Reading mutations in a minibinder for a beta-ketoacyl synthase-like domain

The target, a beta-ketoacyl synthase-like N-terminal domain-containing protein from Methylococcaceae: MLVPNHSTLDFVIQTWSVWPPTGLNDGQDLGGIQDKLLAFVPTNLKRRLSPLAKTVFCAVSQCGNNNGGIPVVFSSTHGELARSLDMIKAIETGEDISPTAFSLSVHNAIAGLFSIAYGNTAEVTVLAPGEDGMASAFLEALGMLQEGIPEVLMVFYDEPLPDFYPAEPFQLSTNSSCAVALKISKDQDGMAIQFRRGEECGYDGEQPVQLPLFIQFLSDSSMQLEIKTPRQSWHWQRLKSASTL

The starting binder, a 94-residue minibinder: SKESLRKIVLSDLYIQLYIARSILPANPDFKVTPEELEKKLFKAVKIAFPDLLGDMSDEEILERAKEYVGIFEFDDDDFFFFFNFYFVSRFRFR

Predicted complex (target, then binder):
Amino acid sequence: MLVPNHSTLDFVIQTWSVWPPTGLNDGQDLGGIQDKLLAFVPTNLKRRLSPLAKTVFCAVSQCGNNNGGIPVVFSSTHGELARSLDMIKAIETGEDISPTAFSLSVHNAIAGLFSIAYGNTAEVTVLAPGEDGMASAFLEALGMLQEGIPEVLMVFYDEPLPDFYPAEPFQLSTNSSCAVALKISKDQDGMAIQFRRGEECGYDGEQPVQLPLFIQFLSDSSMQLEIKTPRQSWHWQRLKSASTL
Amino acid sequence: SKESLRKIVLSDLYIQLYIARSILPANPDFKVTPEELEKKLFKAVKIAFPDLLGDMSDEEILERAKEYVGIFEFDDDDFFFFFNFYFVSRFRFR
């Protein structure tokens, strides 16, 4: 779905969550909380979840009722790259690869396990977002709302690359696994946001990882967020008609 | 569907080949040449998914994978400088 360059798109974030939680969480038993959030997952499926997949499930489980047929947009720069590296190392030693091991290493693996675990038979869209970053996922999800879909679940996730990978050219990184889930709609209660494409720009400075910036925008009282990419800037603007909670 | 699964499998294979070629020069302790790793990856994926890929040549597999990933015409300098692939896939589980 393409959006005209000069258009704005209004939407509402009905609920959102991040895992692991940001801010002061000293003294919290995050491992115990994660266990409770994942208790619904059958044991045989839970054994297949990577740490990143568990992080995604925790964020999603705290983001409202997601059982049933809500369309989902997943966005991740690197996907399950740690599993891909493990598989490549196994190949180096002459081992054969099972279909299960390959299936768990693909970029779409977490989305697939999500659909099974949550019983979600609606359409799943999975992105590697490219240079535009998070904006690519919003273009997809907002396009779905424009076509009349009443709600979309968006899930952003990534983790630090294994030490095996050089720091360059892998520009998106984080200190730990992180996932953000957003349930969005056009007109329900929540945080009202206007999204727009900004001007083309040649951003050539050091670019921070976008996901932490977006989490900060959700968490504090900032009224707007601008993210610059090599091609253009992207803008999210809070509208005064929605709760800031 | 069988075509959707083929798209997923081939997209990931191409990404893994591309990553391997980008990281092997930087990792001297990794003793496999890029050509040897590619050969092993093609063998492994055909063994893992014989119903999807078993009758395709390596060239056919690579061409389909490039088409699915949507990043086909960058030289090695662009890849080194720029690792953010763009692709979109859509599927339903039943």
């Amino acid at each position: 779905m393409l959006v005209p360059n000069h258009s704005t798109l209004d939407f509402v974030i009905q609920t959102w969550s991040v895992w692991p939680p940001t801010g002061l969480n000293d003294g919290q038993d995050l491992g115990g909380i994660q266990d409770k959030l994942l208790a619904f997952v059958p044991t045989n499926l839970k054994r297949r979840l990577s740490p990143l997949a568990k992080t995604v499930f925790c964020a999603v489980s705290q983001c409202g009722n997601n059982n049933g047929g809500i369309p989902v947009v997943f966005s991740s720069t690197h996907g399950e790259l740690a599993r891909s590296l493990d598989m490549i190392k196994a190949i180096e030693t002459g081992e054969d690869i099972s279909p299960t091991a390959f299936s768990l290493s693909v970029h779409n693996a977490i989305a697939g396990l999500f659909s099974i675990a949550y019983g979600n038979t609606a359409e799943v869209t999975v992105l590697a977002p490219g240079e535009d970053g998070m904006a690519s996922a919003f273009l997809e999800a907002l396009g779905m709302l424009q076509e009349g879909i009443p709600e979309v679940l968006m899930v952003f996730y990534d983790e630090p690359l294994p030490d095996f990978y050089p720091a360059e050219p892998f520009q998106l990184s984080t200190n730990s696994s992180c996932a953000v889930a957003l349930k969005i709609s056009k007109d329900q209660d929540g945080m009202a946001i206007q999204f727009r494409r900004g001007e083309e720009c040649g951003y050539d400075g050091e670019q921070p990882v976008q996901l932490p910036l977006f989490i900060q925008f959700l968490s504090d009282s900032s009224m707007q967020l601008e993210i610059k990419t090599p091609r253009q800037s992207w803008h999210w603007q809070r509208l005064k008609s929605a709760s800031t909670l | 569907s069988k075509e959707s699964l083929r798209k997923i499998v081939l997209s990931d294979l191409y990404i893994q080949l591309y990553i391997a070629r980008s990281i092997l020069p930087a990792n001297p302790d990794f003793k496999v040449t890029p050509e040897e790793l590619e050969k092993k990856l093609f063998k492994a994926v055909k063994i893992a998914f014989p119903d999807l890929l078993g009758d395709m040549s390596d060239e056919e597999i690579l061409e389909r994978a490039k088409e699915y990933v949507g990043i086909f015409e960058f030289d090695d300098d662009d890849f080194f400088f720029f690792f953010n692939f763009y692709f979109v896939s859509r599927f339903r589980f039943r």

The site spans target helices carrying L81, S84, I88 and F102, a strand from V124 to A128, and loops including H107, F164 and F170. All structures here are computed, and every verdict on binding comes from a calculated interface score, not an experiment.

Each mutant is made from the running best and compared with it, and mutated positions always belong to the binder. The first running best is the starting design, which has no reliable pose on the target.

What happens with I to H at position 8 and L to V at position 13, both in the first helix? Prediction: the mutant ranks about the same. H8 hydrogen-bonds to target N108 and V13 rests against target F102, but these contacts bring no advantage, and neither mutation is kept.

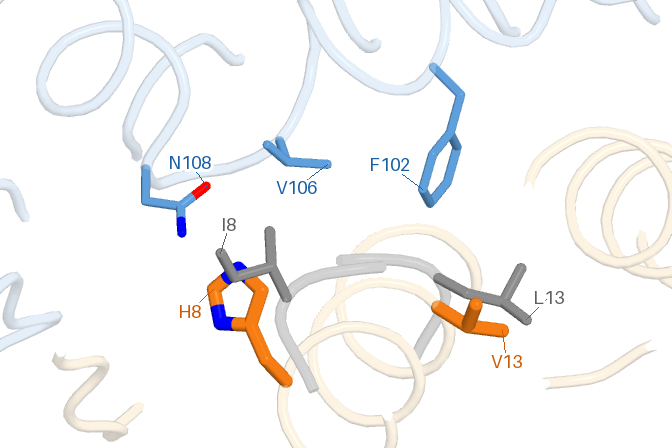
I to H at 8 and L to V at 13 near target F102, V106 and N108, with old side chains gray, new ones orange and target residues blue. Each close-up shows one of several predicted models, with close polar atoms joined by dashes; the text counts only contacts that most of the models share.

What about F to P at loop position 80? Prediction: the score is essentially level. Proline restricts the backbone, but the binder's placement stays uncertain, and the start remains the running best.

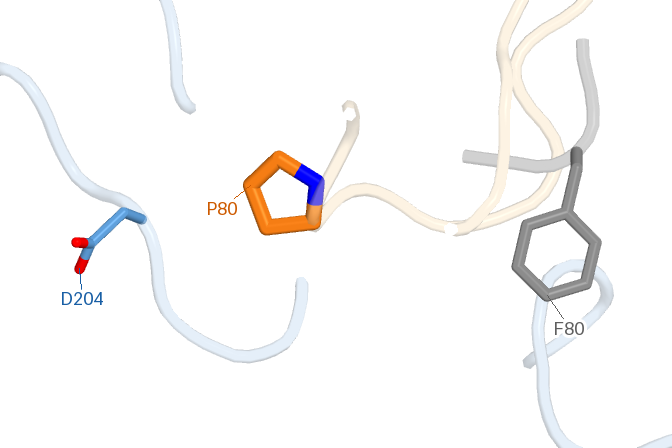
F to P at 80 near target D204, with the old binder overlaid on the new pose.

How do K to E at loop position 31 and F to L at position 91, in the second strand, fare? Prediction: the ranking hardly moves. The backbone of E31 hydrogen-bonds to target E92, while L91 lies against target N108 and V124 and pairs with the V124 backbone. Such backbone bonds need no particular side chain. The pair is not kept.

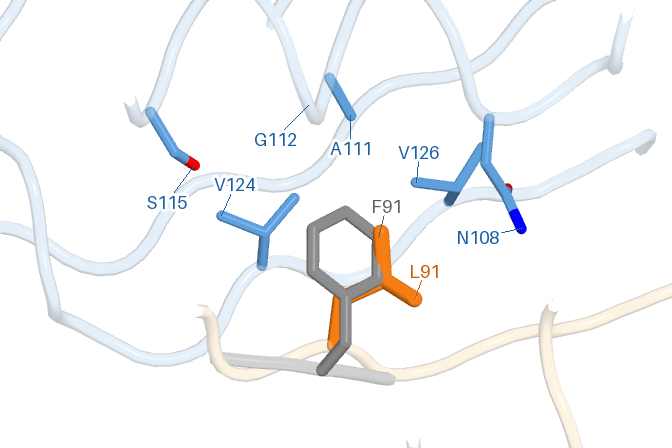
F to L at 91 near target N108, V124 and V126.

What follows from F to V at loop position 49 and F to I at strand position 87? Prediction: the mutant is inferior by the score. Two aromatic rings give way to smaller branched groups, but without a dependable pose, contacts cannot explain the drop.

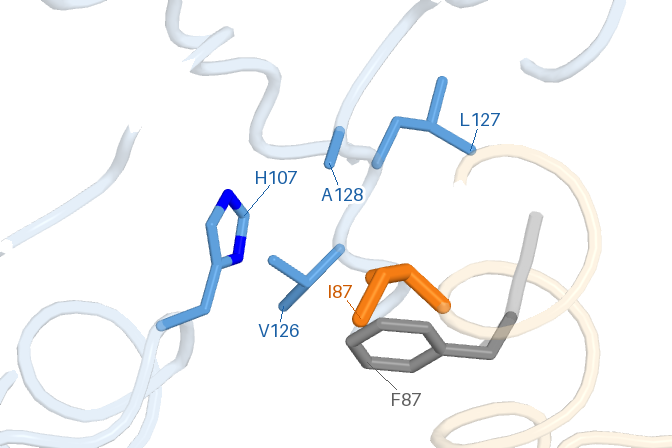
F to I at 87 near target H107 and V126 to A128, with the old binder overlaid on the new pose.

Does Y to F at strand position 86 matter? Prediction: the mutant ranks much like the start. Removing the hydroxyl leaves the pose unresolved, and the tyrosine stays.

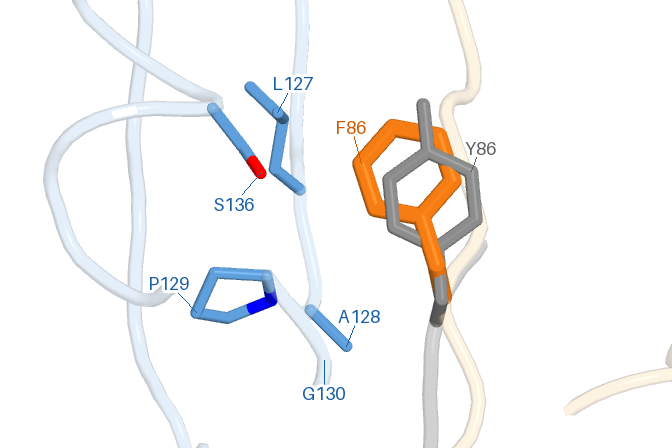
Y to F at 86 near target L127 to G130.

What of F to E at loop position 30 with A to V at position 48, in the second helix? Prediction: the pair ranks worse. One mutation adds charge and the other bulk, but neither design docks convincingly, so the cause is unclear.

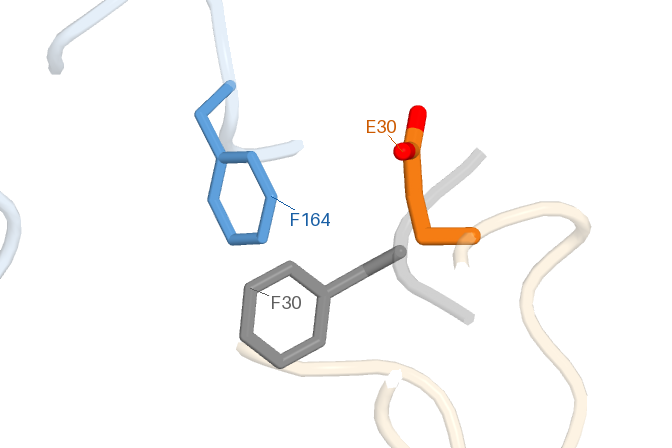
F to E at 30 near target F164, with the old binder overlaid on the new pose.

And F to K at position 30 with V to F at position 32, in the same loop? Prediction: there is no appreciable change. The pose is still uncertain, and the start holds its place.

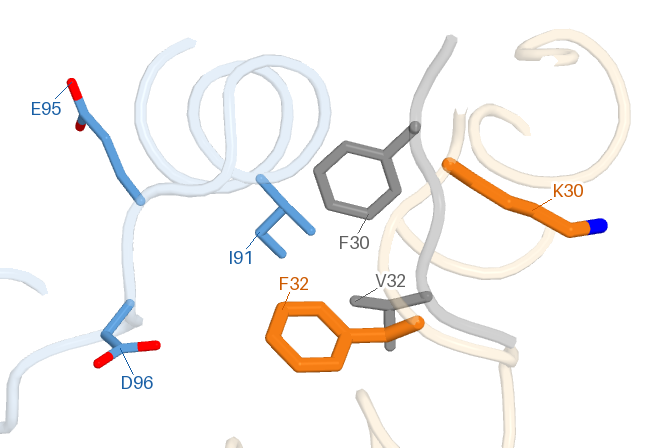
F to K at 30 and V to F at 32 near target I91, E95 and D96, with the old binder overlaid on the new pose.

What do Q to E at position 16 and I to L at position 23 do in the first helix? Prediction: the mutant is predicted to bind better, and becomes the running best. A defined pose appears. E16 hydrogen-bonds to target S84 and lies against M87 and V106, while L23 nestles against target L81, Y165 and F170. A carboxylate is a good partner for a serine hydroxyl, and leucine suits a hydrophobic, aromatic patch. Either mutation, or both, may be responsible.

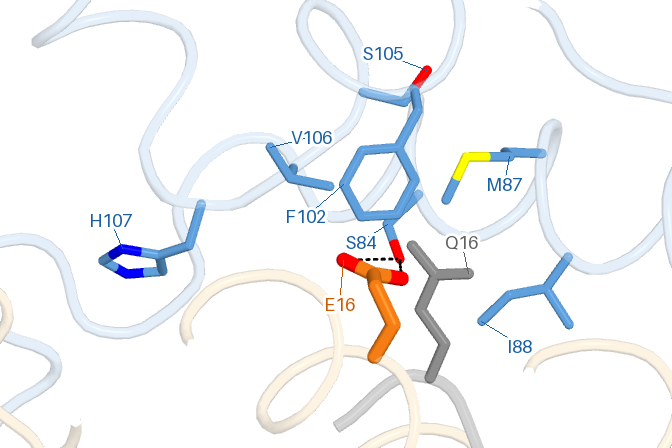
Q to E at 16 near target S84, M87, V106 and H107.

How does the binder take N to Y at position 27 and V to R at position 32, both in a loop? Prediction: it ranks worse. Previously N27 touched target F164 and hydrogen-bonded to its backbone, and V32 sat against target E92. Arginine might seem a natural partner for that glutamate, yet the pose becomes unreliable. The larger side chains may not fit.

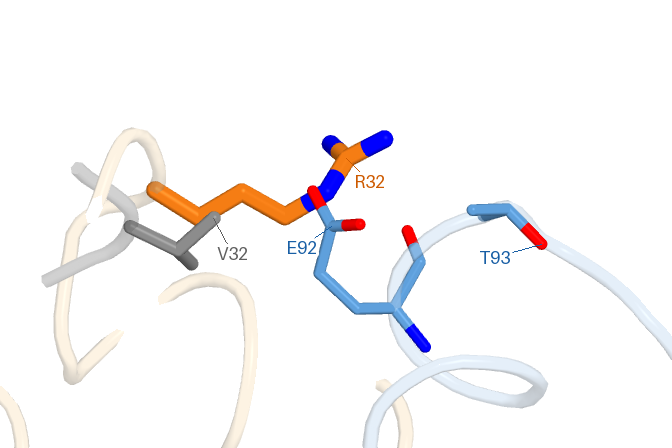
V to R at 32 near target E92 and T93, with the mutant overlaid on the earlier pose.

What comes of K to F at position 40 and I to V at position 47, in the second helix? Prediction: the mutant is far inferior by the score. K40 had lain against target E92 and hydrogen-bonded to its backbone, whereas I47 only grazed target D96. The pose is now uncertain. Phenylalanine's side chain cannot make that bond, a plausible cause, though the two mutations are not separated.

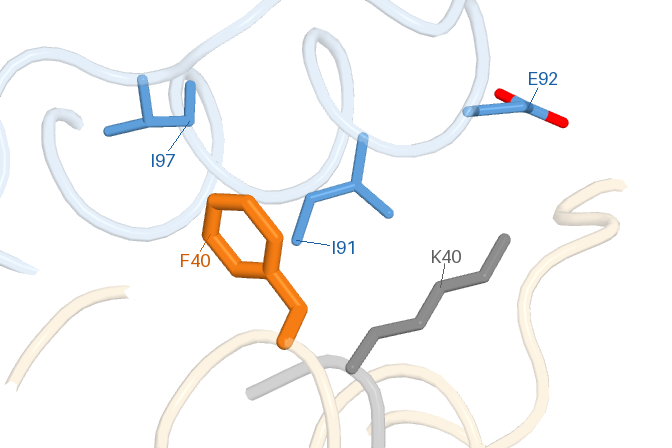
K to F at 40 near target I91, E92 and I97.

What about R to Y at strand position 90 alone? Prediction: the mutant is predicted to bind worse. R90 had stretched across target E123 and T125 and formed a salt bridge with E140. With tyrosine the binder has no trustworthy placement, suggesting that this acidic surface favors a long, positive side chain.

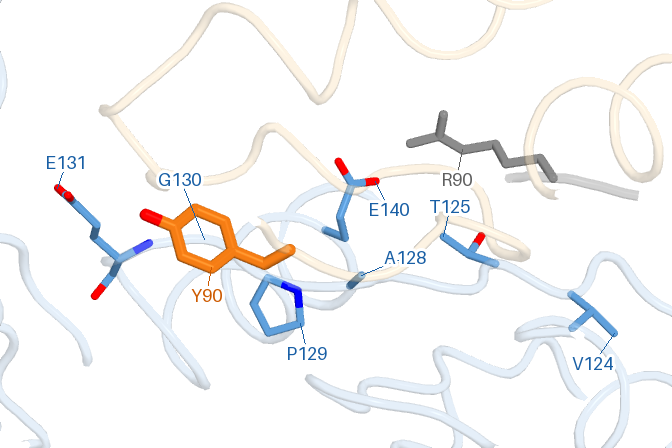
R to Y at 90 near target T125 and E140, with the mutant overlaid on the earlier pose.

What does F to N at loop position 81 bring? Prediction: the mutant is superior by the score, and is the new running best. F81 had no consistent target contact, N81 only brushes target F170, and binder D12 loses its packing against target N108. These contacts do not explain the gain. Perhaps a small polar residue suits the loop better than an unused ring.

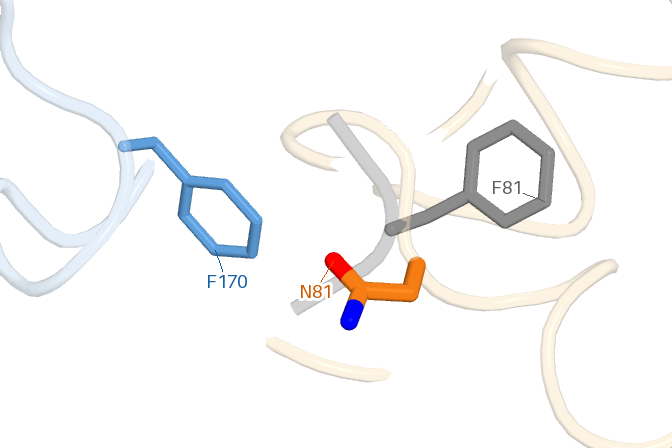
F to N at 81 near target F170.

Does D to N at position 12, in the first helix, make a difference? Prediction: the mutant ranks far worse. Both residues lie against target F102 and V106 and hydrogen-bond to N108. Binder A26 and F82 even gain contact with target F170, and binder F83 with target Q171. The contacts do not account for the loss. Since the shapes are so similar, the negative charge may be what matters.

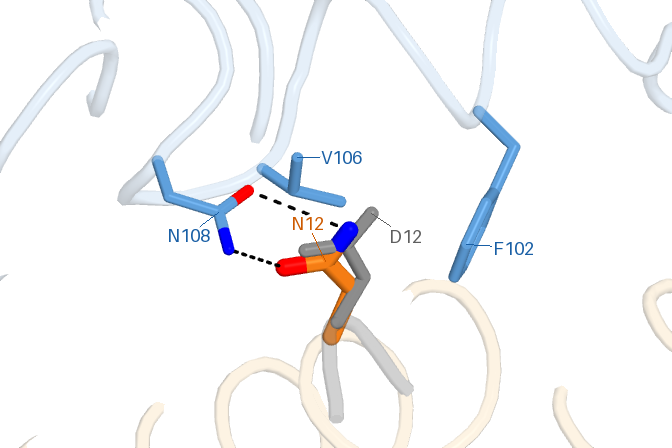
D to N at 12 near target F102, V106 and N108.

What happens with I to F at position 15 of that helix? Prediction: the mutant is predicted to bind much worse. I15 only skimmed target H107 and N108. F15 presses on H107, and binder I19 gains contact with target L81, but binder F87 loses H107 and binder A48 loses target I97. The new ring may crowd out better contacts.

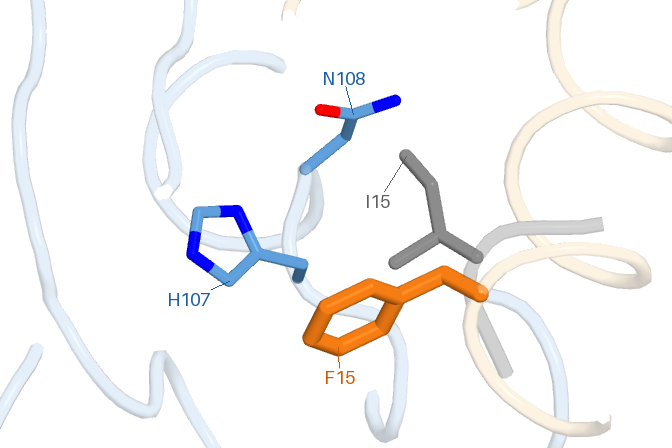
I to F at 15 near target H107 and N108.

How do F to G at loop position 83 and V to I at strand position 88 fare? Prediction: the mutant ranks far better, and takes over as the running best. The pose shifts. Binder V88 touched target L127, whereas binder I88 also reaches target T125 and E140. G83 keeps only a faint contact with target F170, against which F83 had packed, and binder Y86 moves from target L127 to G130. A flexible glycine may let the strand settle while isoleucine covers more surface, but neither is tried alone.

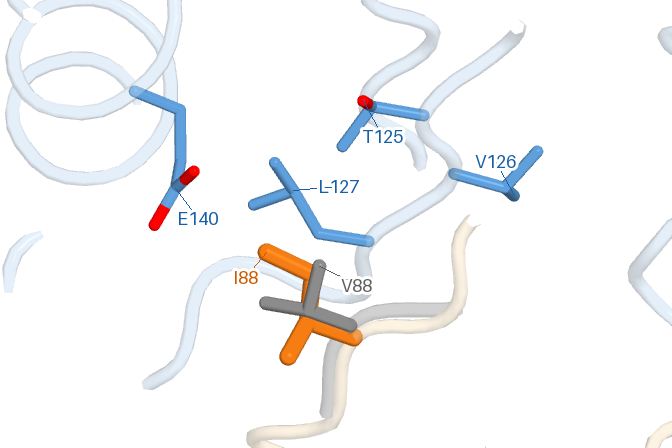
V to I at 88 near target T125, L127 and E140.

What of D to N at position 12 together with I to K at position 19, in the first helix? Prediction: the pair is far inferior by the score. N12 retains the aspartate's contacts. I19 lightly touched target L81 and H107, and K19 instead hydrogen-bonds to the backbone of target H78. Binder I15 gains contact with target H107, and binder S89 bonds to target N108. Because the position 12 mutation was already costly alone, lysine cannot be assigned the blame.

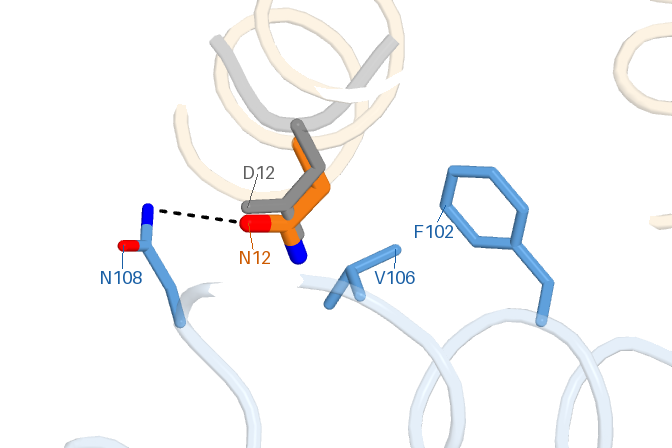
D to N at 12 near target F102, V106 and N108.

What follows from A to M at helix position 20 and F to Q at loop position 85? Prediction: the mutant is predicted to bind far worse. M20 packs against target I88, which alanine scarcely reached. Q85 keeps the backbone bond to target G130 but lacks the ring's contact with target H78. Binder D12, I15 and R90 gain contacts, yet binder Y86 loses target G130 and binder F87 loses target H107 and A128. Either mutation could be unseating the strand.

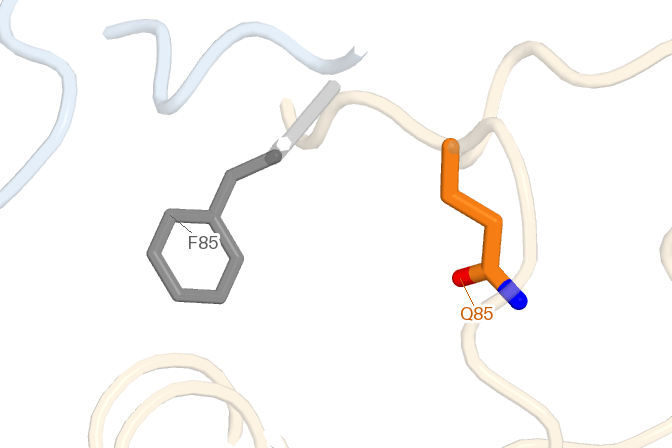
F to Q at 85, with the old binder overlaid on the new pose and no target residue near enough to draw.

How does D to N at position 12 fare alone in the current running best? Prediction: it ranks far worse. D12 had packed against target F102 and V106 and bonded to N108, and with asparagine the pose itself becomes doubtful. This again points to a preference for the charge.

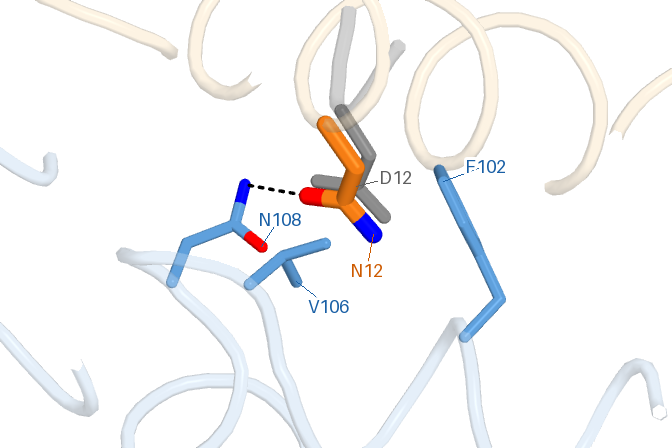
D to N at 12 near target F102, V106 and N108.

The overall best carries Q to E at 16, I to L at 23, F to N at 81, F to G at 83 and V to I at 88. It ranks far better than the start, and its interface is predicted with confidence.

Its sequence: SKESLRKIVLSDLYIELYIARSLLPANPDFKVTPEELEKKLFKAVKIAFPDLLGDMSDEEILERAKEYVGIFEFDDDDFFNFGNFYFISRFRFR

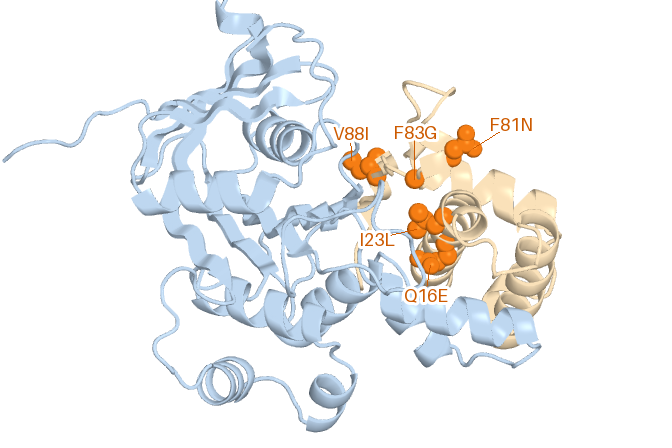
The final complex, with the target pale blue, the binder pale orange and side chains that differ from the start as orange spheres.

What does this target want from a binder? The predictions favor a first helix with aspartate at 12 beside target N108, glutamate at 16 bonding to target S84 and the H107 backbone, and leucine at 23 against target L81, Y165 and F170. Further along, N27 and K40 supply side chains that bond to the target backbone at F164 and E92. Binder F30, L37, A44, V45, A48 and F49 cover the largely hydrophobic surface around target I88, I91, I97, P99 and F102.

They also favor pairing with the target's strand, through backbone bonds from binder 85, 87, 89 and 91 to target G130, A128, V126 and V124. The best design places aromatic rings at 85, 87 and 91, isoleucine at 88 and arginine at 90 facing target E140, with small residues at loop positions 81 and 83.

The clearest things to avoid are asparagine at 12, phenylalanine at 15 and tyrosine at 90. Replacing N27, K40 or F85 also looks risky, although each was changed only alongside another mutation. Added contacts alone do not ensure better predicted binding, so check what each mutation displaces.